# Side-chain swaps in a nanobody against an Arthrobacter primase-related protein

The target was a DNA primase/nucleoside triphosphatase C-terminal domain-containing protein from an unclassified Arthrobacter.

Target sequence: MSAPNHRQFLSECLERVPAKQPGLSDDELYGLYLSWCLLNARKPGPIASLWAAVRQEGYLQQHRGGRTEWPDLCMTGPAAVDYILASRPSLL

Starting nanobody, numbered sequentially rather than by an antibody scheme: QLQLVESGGGLVQAGGSMRLSCAASGSLGNLLIGWHRQAPGKQRELVAAISGDRARYDDSVKGRFTISRDNTKNTVYLQMNSLKVEDTAVYYCARLGGTDPEDSYWGQGTQVTVSS

In silico complex, binder last:
């Protein structure tokens, strides 16, 4: 079983931008991760493992209404294209 | 802050072709760029999206429209072929940060009018 490469996912699918609101939501980030796994024929790891990797990167994190957002991130790369057009954004 | 300016619209007969341009004020990189359109009385809809060399299309335009980019000109294009009257709309290009349309900056757009 291949474990997902979280560093590769982060580098390919996320880009740091000037902070904005609303930020990228945790649902969007997870959906993007799943799309990346599918595109690269990889099995998704546990969700807690993904969140640990994301927190290690030091992105700006905010909590609003019990949800986590990342205001200085936006999605990019081929998996983002697939996510937006092929799958619905509601995840978790 | 990246600025995107649409151009290239106009009047065209059904069955015709047209290419729209989306000029960026800086490097496109792998930014996710979408072409959207809004017809009178309708909501704005995503027509095509591109990041790097990967593109996706709404079913209503698949096979007729092609989104592409030129990194040397920092420009994204929408080539529209086999145009139909129902393609009449104001076309917008925008940077996508997520799936929420409110995350996008909207410019003036460029009018495309397809006559029968």
């Amino acid at each position: 079983m291949s474990a997902p490469n979280h560093r590769q996912f982060l580098s390919e699918c996320l880009e740091r931008v000037p902070a904005k609101q609303p930020g990228l939501s945790d649902d969007e980030l997870y959906g993007l991760y799943l799309s990346w796994c599918l595109l690269n024929a990889r099995k998704p790891g546990p969700i807690a493992s993904l969140w640990a990797a994301v927190r290690q990167e030091g992105y700006l994190q905010q909590h609003r209404g019990g949800r986590t957002e990342w205001p200085d991130l936006c999605m990019t790369g081929p998996a983002a294209v697939d996510y937006i057009l092929a799958s619905r954004p509601s995840l978790l | 802050q990246l600025q995107l300016v649409e151009s290239g619209g106009g009047l065209v007969q059904a069955g015709g072709s047209m290419r729209l341009s989306c000029a960026a004020s800086g490097s496109l990189g792998n930014l996710l760029i979408g072409w959207h359109r809004q017809a009178p009385g309708k909501q704005r809809e995503l027509v095509a999206a591109i990041s790097g060399d990967r593109a996706r299309y709404d079913d209503s335009v698949k096979g007729r429209f092609t989104i592409s980019r030129d990194n040397t000109k920092n420009t994204v294009y929408l080539q529209m072929n086999s145009l139909k009257v129902e393609d009449t709309a104001v076309y917008y290009c925008a940077r996508l940060g997520g799936t929420d349309p409110e995350d996008s900056y909207w410019g003036q757009g460029t009018q495309v009018t397809v006559s029968s």

All structures and changes in binding were computed predictions, and none was confirmed by measurement.

(1) The first design swapped S to G at position 51, in the binder's CDR2. The serine had rested against target G77 and hydrogen-bonded to its backbone. Predicted binding was reduced, and the starting sequence remained the working design. The variant could not be placed reliably on the target, perhaps because glycine removed the hydroxyl and loosened the loop.

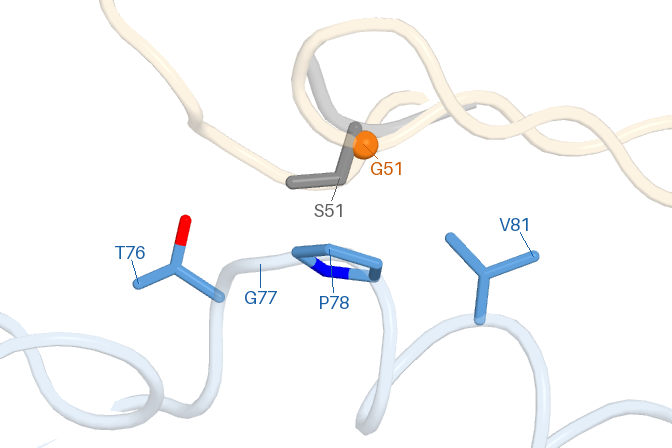
S to G at position 51, overlaid on the earlier pose, with the old side chain gray, the new residue orange and target T76, G77, P78 and V81 blue. Only one of the repeated predictions is pictured each time, with dashes for its possible hydrogen bonds; only those that persist from model to model count as bonds in the text.

(2) The next swap was A to V at position 55, where the CDR2 alanine had only grazed target V81. This reduced predicted binding, and alanine was retained. No dependable model of the complex emerged, although the branched valine may have crowded the site or strained the loop.

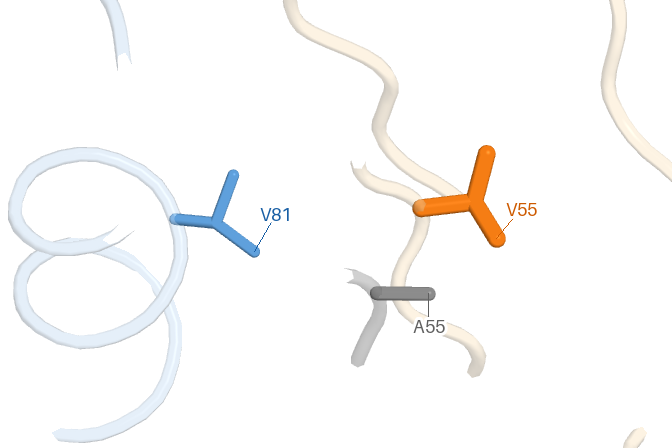
A to V at position 55, beside target V81.

(3) S to N at position 51 replaced the hydroxyl that bonded to target G77 with a larger amide. Predicted binding was reduced, and the swap was dropped. The binder's placement was again uncertain, but the ability to hydrogen-bond was apparently not enough to stand in for serine.

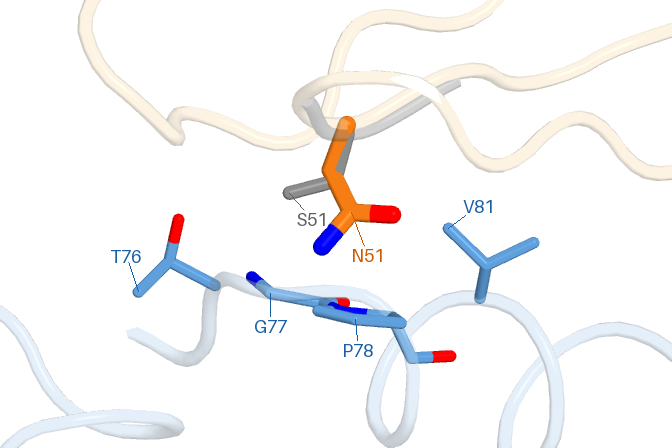
S to N at position 51, overlaid on the earlier pose near target T76, G77, P78 and V81.

(4) This design combined N to S at position 30, in CDR1, with R to T at position 95, in CDR3. The backbone of N30 had bonded to target T76, while R95 had brushed target V17 and C74. The pair reduced predicted binding and was set aside. Without a trustworthy pose, the contacts offered no explanation, and neither swap could be blamed individually.

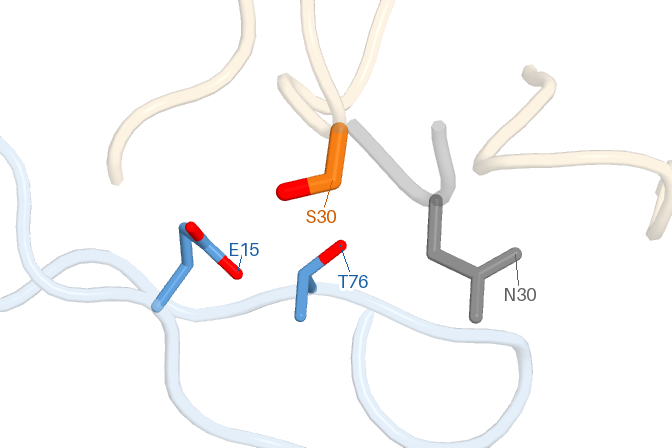
N to S at position 30, near target E15 and T76.

(5) S to K at position 51 put a long, charged side chain where serine had met target G77. Predicted binding was reduced, so serine stayed. This variant also lacked a reliable pose. Together, the glycine, asparagine and lysine results suggested that the site suited a side chain both small and able to bond to the target backbone.

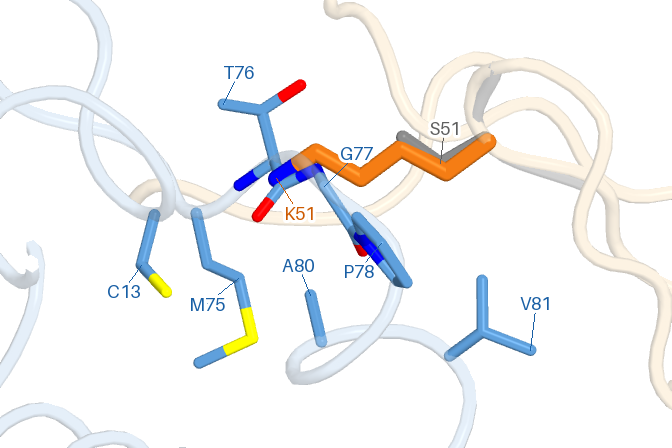
S to K at position 51, overlaid on the earlier pose near target M75, T76, G77 and P78.

(6) The swap R to Y at position 54 replaced a CDR2 arginine that had lain against target P78 and formed a salt bridge with target D82. Predicted binding was greatly improved, and this became the working design. The tyrosine covered P78, V81 and D82 on the target helix and hydrogen-bonded to D82, so its ring probably fitted this partly nonpolar surface better than a flexible arginine. Elsewhere, binder L46 reached target I84, and binder D103 lost its salt bridge with target K20.

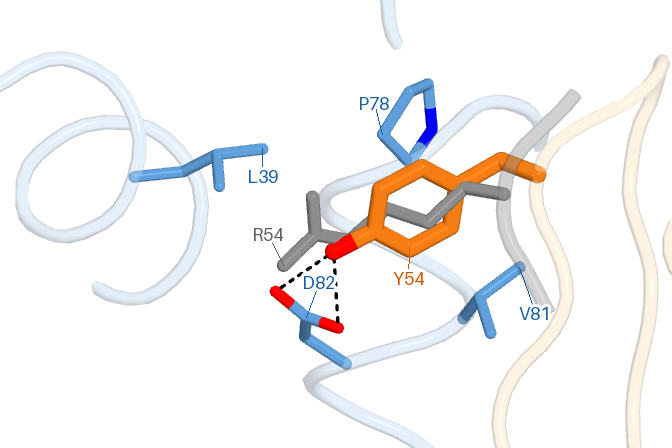
R to Y at position 54, with target L39, P78, V81 and D82.

(7) D to R at position 103 reversed the charge of a CDR3 residue that by then had no stable partner. With predicted binding improved, the swap joined Y54 in the working design. The arginine lay against target G23 and hydrogen-bonded to the target backbone at K20, P22, P71 and L73. Its reach and its donor groups probably let it engage carbonyls that aspartate could not. Salt bridges also formed from binder D58 to target R88 and from binder R95 to target E15.

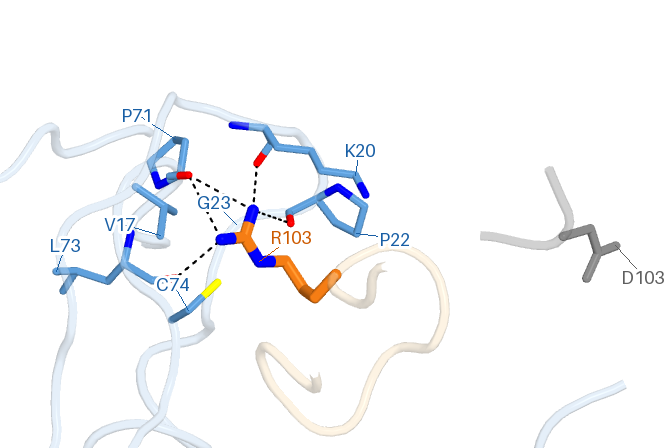
D to R at position 103, with the old binder overlaid on the new pose near target K20, P22, G23, P71 and L73.

(8) G to W at position 97 added bulk where the CDR3 backbone had hydrogen-bonded to the backbone of target M75. Predicted binding was essentially unchanged, and the swap was not kept. Tryptophan preserved that bond and settled against target V17 and C74. Losses elsewhere, including the contact of binder H36 with target L91, may have offset the added packing.

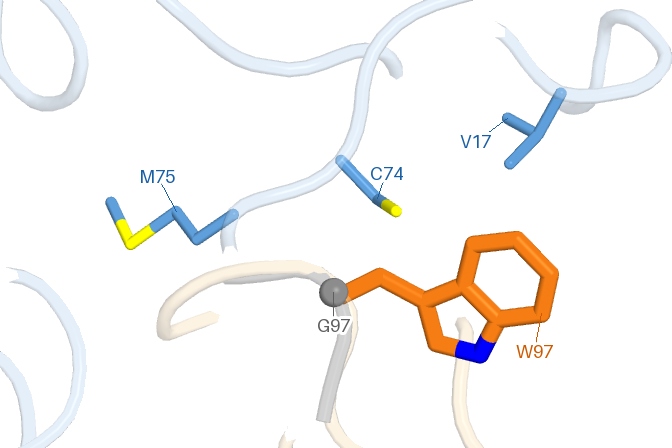
G to W at position 97, with target V17, C74 and M75.

(9) L to F at position 31 was paired with Y to F at position 54. L31 had skimmed target E15 and T76, while Y54 had contacted target L39, P78, V81 and D82, hydrogen-bonding to the last. The pair left predicted binding about unchanged and was not adopted. F31 met target E15, V17 and C74, and F54 kept most of the helix packing without the hydrogen bond. The ring thus seemed more important than the hydroxyl, though F31 could have masked a loss.

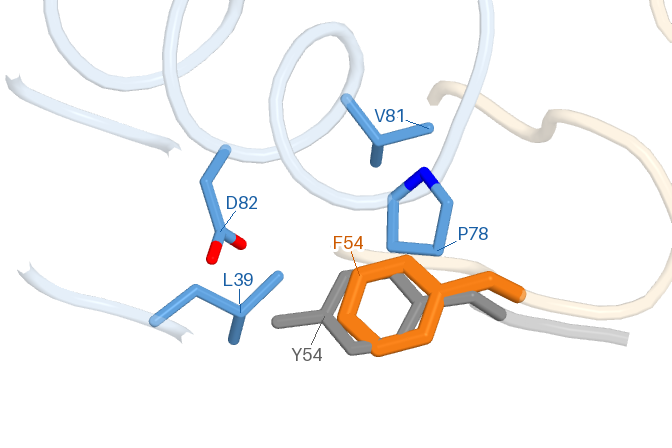
Y to F at position 54, with target L39, P78, V81 and D82.

(10) L to Q at position 31 introduced a polar residue where leucine had lightly touched target E15 and T76. Predicted binding was effectively unchanged, and leucine remained. Glutamine made the same glancing contacts, consistent with a tolerant position at the rim of the interface.

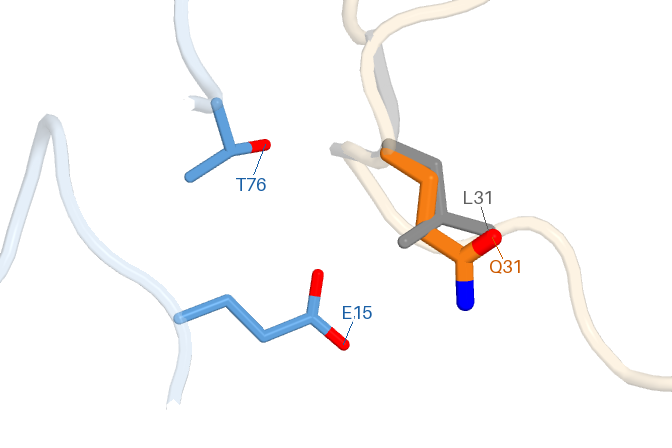
L to Q at position 31, near target E15 and T76.

(11) This design joined R to Y at position 95 with G to D at position 97. R95 had formed a salt bridge with target E15, leaned on target C74 and, like G97, bonded to the backbone of target M75. Predicted binding was greatly reduced, and both swaps were discarded. Y95 only brushed target V17 and C74, while D97 touched C74 and formed a salt bridge with target K20. Neither bonded to M75, a plausible cause of the decline, although their effects could not be separated.

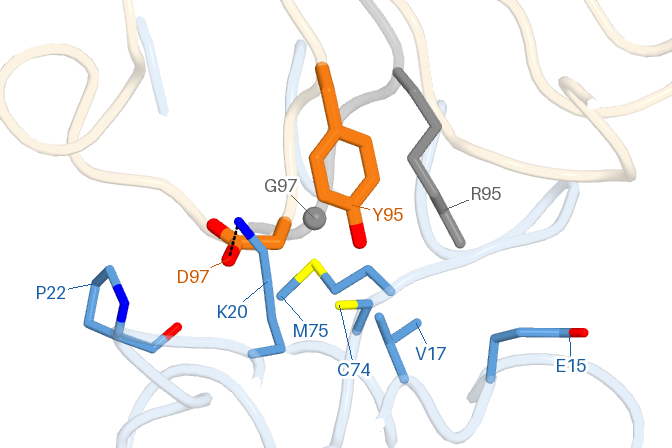
R to Y at position 95 and G to D at position 97, with target E15, V17, K20, C74 and M75.

(12) G to S at position 98 altered a CDR3 residue in slight contact with target L24, E28, M75 and I84. Predicted binding was about unchanged, so the working design stood. Serine sat just as loosely among those neighbours, apparently finding room but no useful partner.

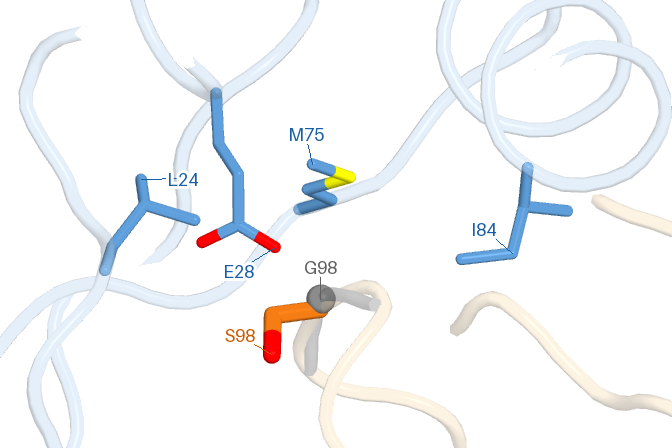
G to S at position 98, with target L24, E28, M75 and I84.

(13) R to L at position 95, made alone, removed the arginine that had engaged target E15, C74 and M75. The result was reduced predicted binding, and arginine was kept. Leucine made no lasting contact, and the backbone bonds from binder N30 to target T76 and from binder G97 to target M75 disappeared. Arginine may therefore have helped hold both loops against this stretch of the target.

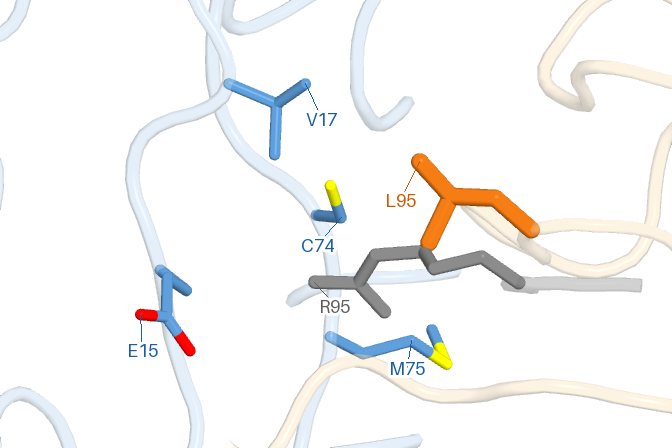
R to L at position 95, with target E15, V17, C74 and M75.

(14) R to Q at position 56 neutralized a CDR2 residue lying across target V81 and L85. This left predicted binding largely unchanged and was not carried forward. Glutamine covered the same residues, suggesting that packing mattered more here than charge.

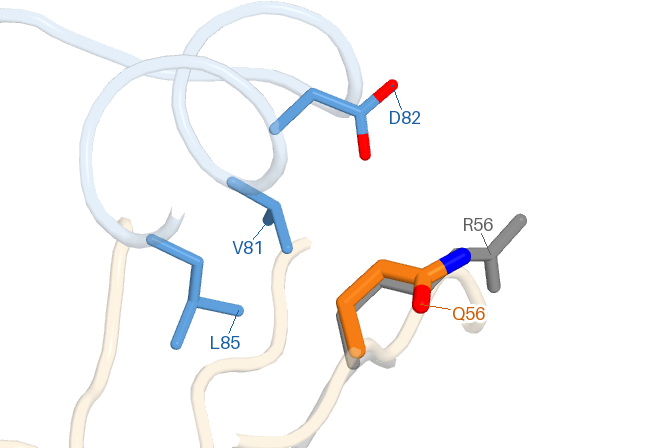
R to Q at position 56, with target V81, D82 and L85.

(15) G to K at position 97 placed a positive charge on the residue whose backbone had paired with target M75. Predicted binding was reduced, and the swap was rejected. Lysine kept that pairing, touched target C74 and hydrogen-bonded to target Q21. However, binder D100 and E102 lost their contacts with the target loop at K20 and P22, so the lysine may have disturbed the rest of CDR3.

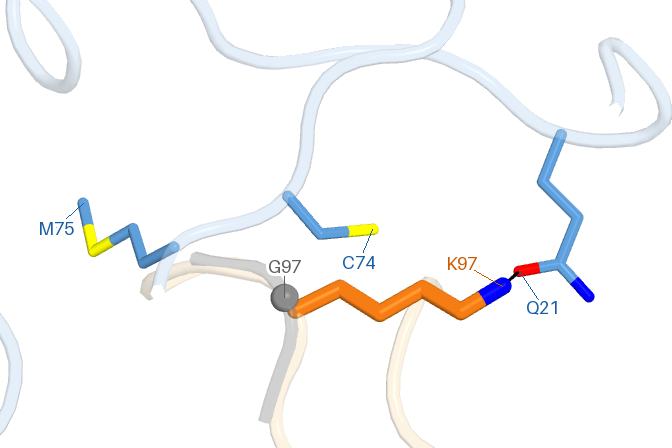
G to K at position 97, with target Q21, C74 and M75.

(16) P to W at position 101 was combined with S to D at position 104. In CDR3, P101 had rested on target L91 and S104 had grazed target K20. Together they reduced predicted binding, and neither was kept. The binder shifted, leaving W101 scarcely touching target E28 and D104 without a steady partner, while binder R44 also left target L91. Losing the rigid proline may have reshaped the loop, but the aspartate could have contributed too.

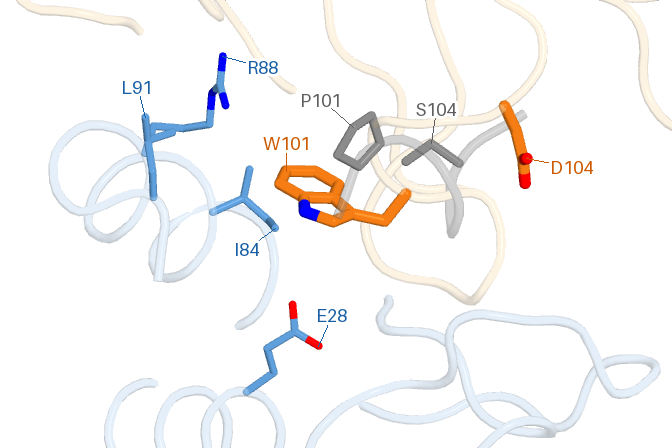
P to W at position 101 and S to D at position 104, with target E28, I84, R88 and L91.

(17) G to L at position 97 came with S to A at position 104. The glycine had supplied the backbone bond to target M75, and the serine had just reached target K20. Predicted binding was improved, and both swaps entered the working design. Leucine retained the bond and packed against target C74, while alanine remained marginal to K20. Nonpolar packing beside the target strand was a plausible reason, although neither swap was tested alone.

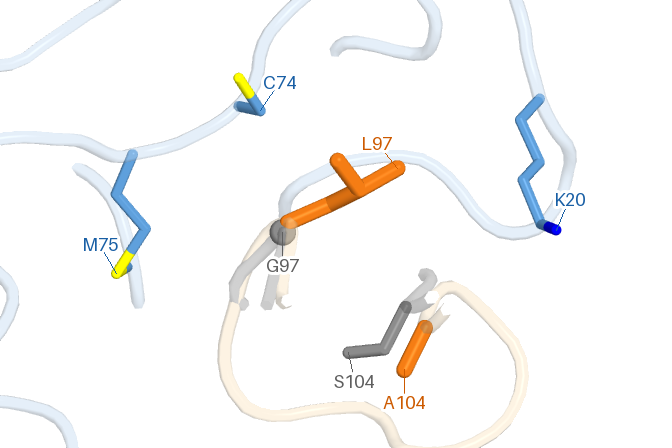
G to L at position 97 and S to A at position 104, with target K20, C74 and M75.

(18) L to F at position 97 was paired with G to S at position 98. L97 had engaged target C74 and M75, and G98 had lain loosely near target L24, E28, M75 and I84. Predicted binding was roughly unchanged, and the working design was retained. F97 kept leucine's contacts and added target V17, while S98 stayed peripheral. Binder R103 lost its packing against target P22 and G23, possibly cancelling any gain.

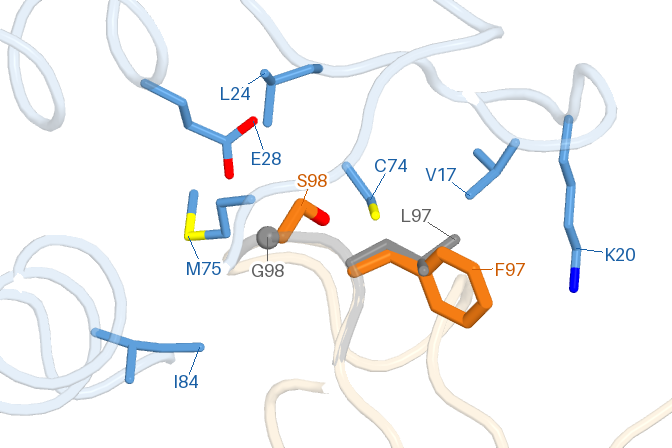
L to F at position 97 and G to S at position 98, with target V17, L24, E28, C74, M75 and I84.

(19) D to E at position 100 lengthened an acidic CDR3 residue that had faintly contacted target P22 and E28. Predicted binding was essentially unchanged, and aspartate stayed. Glutamate lay more fully against P22, but this contact appeared to add little.

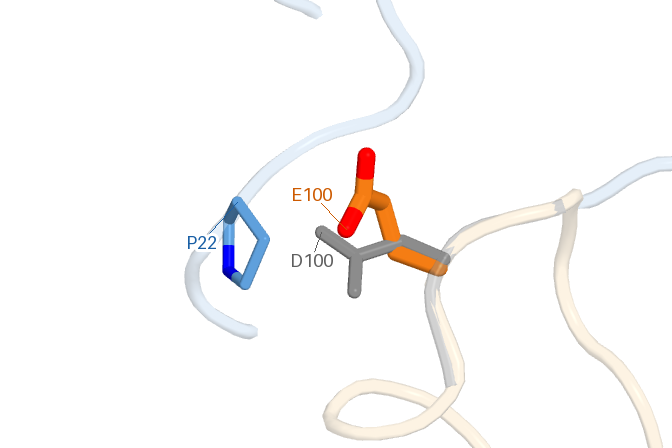
D to E at position 100, beside target P22.

The best overall was design 17, which carried Y54, L97, R103 and A104. Its predicted binding was greatly improved over the start, and its interface was modelled with confidence.

Final sequence: QLQLVESGGGLVQAGGSMRLSCAASGSLGNLLIGWHRQAPGKQRELVAAISGDYARYDDSVKGRFTISRDNTKNTVYLQMNSLKVEDTAVYYCARLLGTDPERAYWGQGTQVTVSS

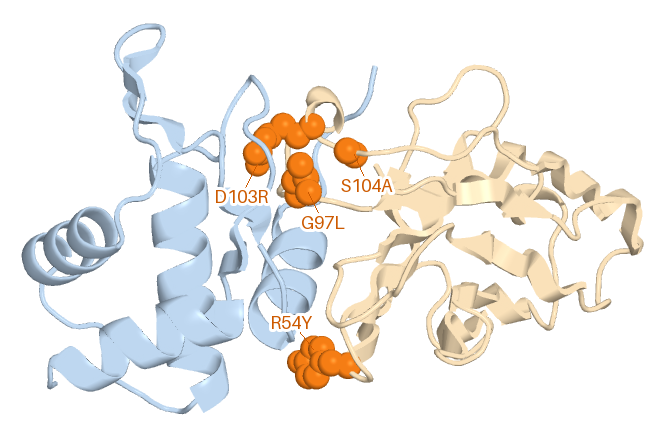
The final complex, with the target pale blue, the binder pale orange and side chains that differ from the start as orange spheres.

Against the target helix around P78, V81 and D82, the predictions favored an aromatic ring at binder position 54, with serine at 51 to meet target G77 and a small alanine at 55. Binder L32 and L46 added nonpolar packing along that helix. In CDR3, they favored arginine at 103 to reach the target backbone around P22 and L73, and arginine at 95, although its salt bridge to target E15 appeared dispensable. Position 97 was best served by an uncharged residue that preserved the backbone bond to target M75, with leucine, alongside A104, the form retained. Binder T99 bonded to target E28, and binder R44, P101 and W106 gathered around target L91.

The predictions argued against replacing binder S51 or R95, putting valine at 55, placing a charge at 97, or combining W101 with D104. The swaps tried at positions 31, 56, 98 and 100 made little difference. Extra contacts did not by themselves improve predicted binding, and the favored designs matched each side chain to its patch of the target while keeping the backbone pairing with M75 intact.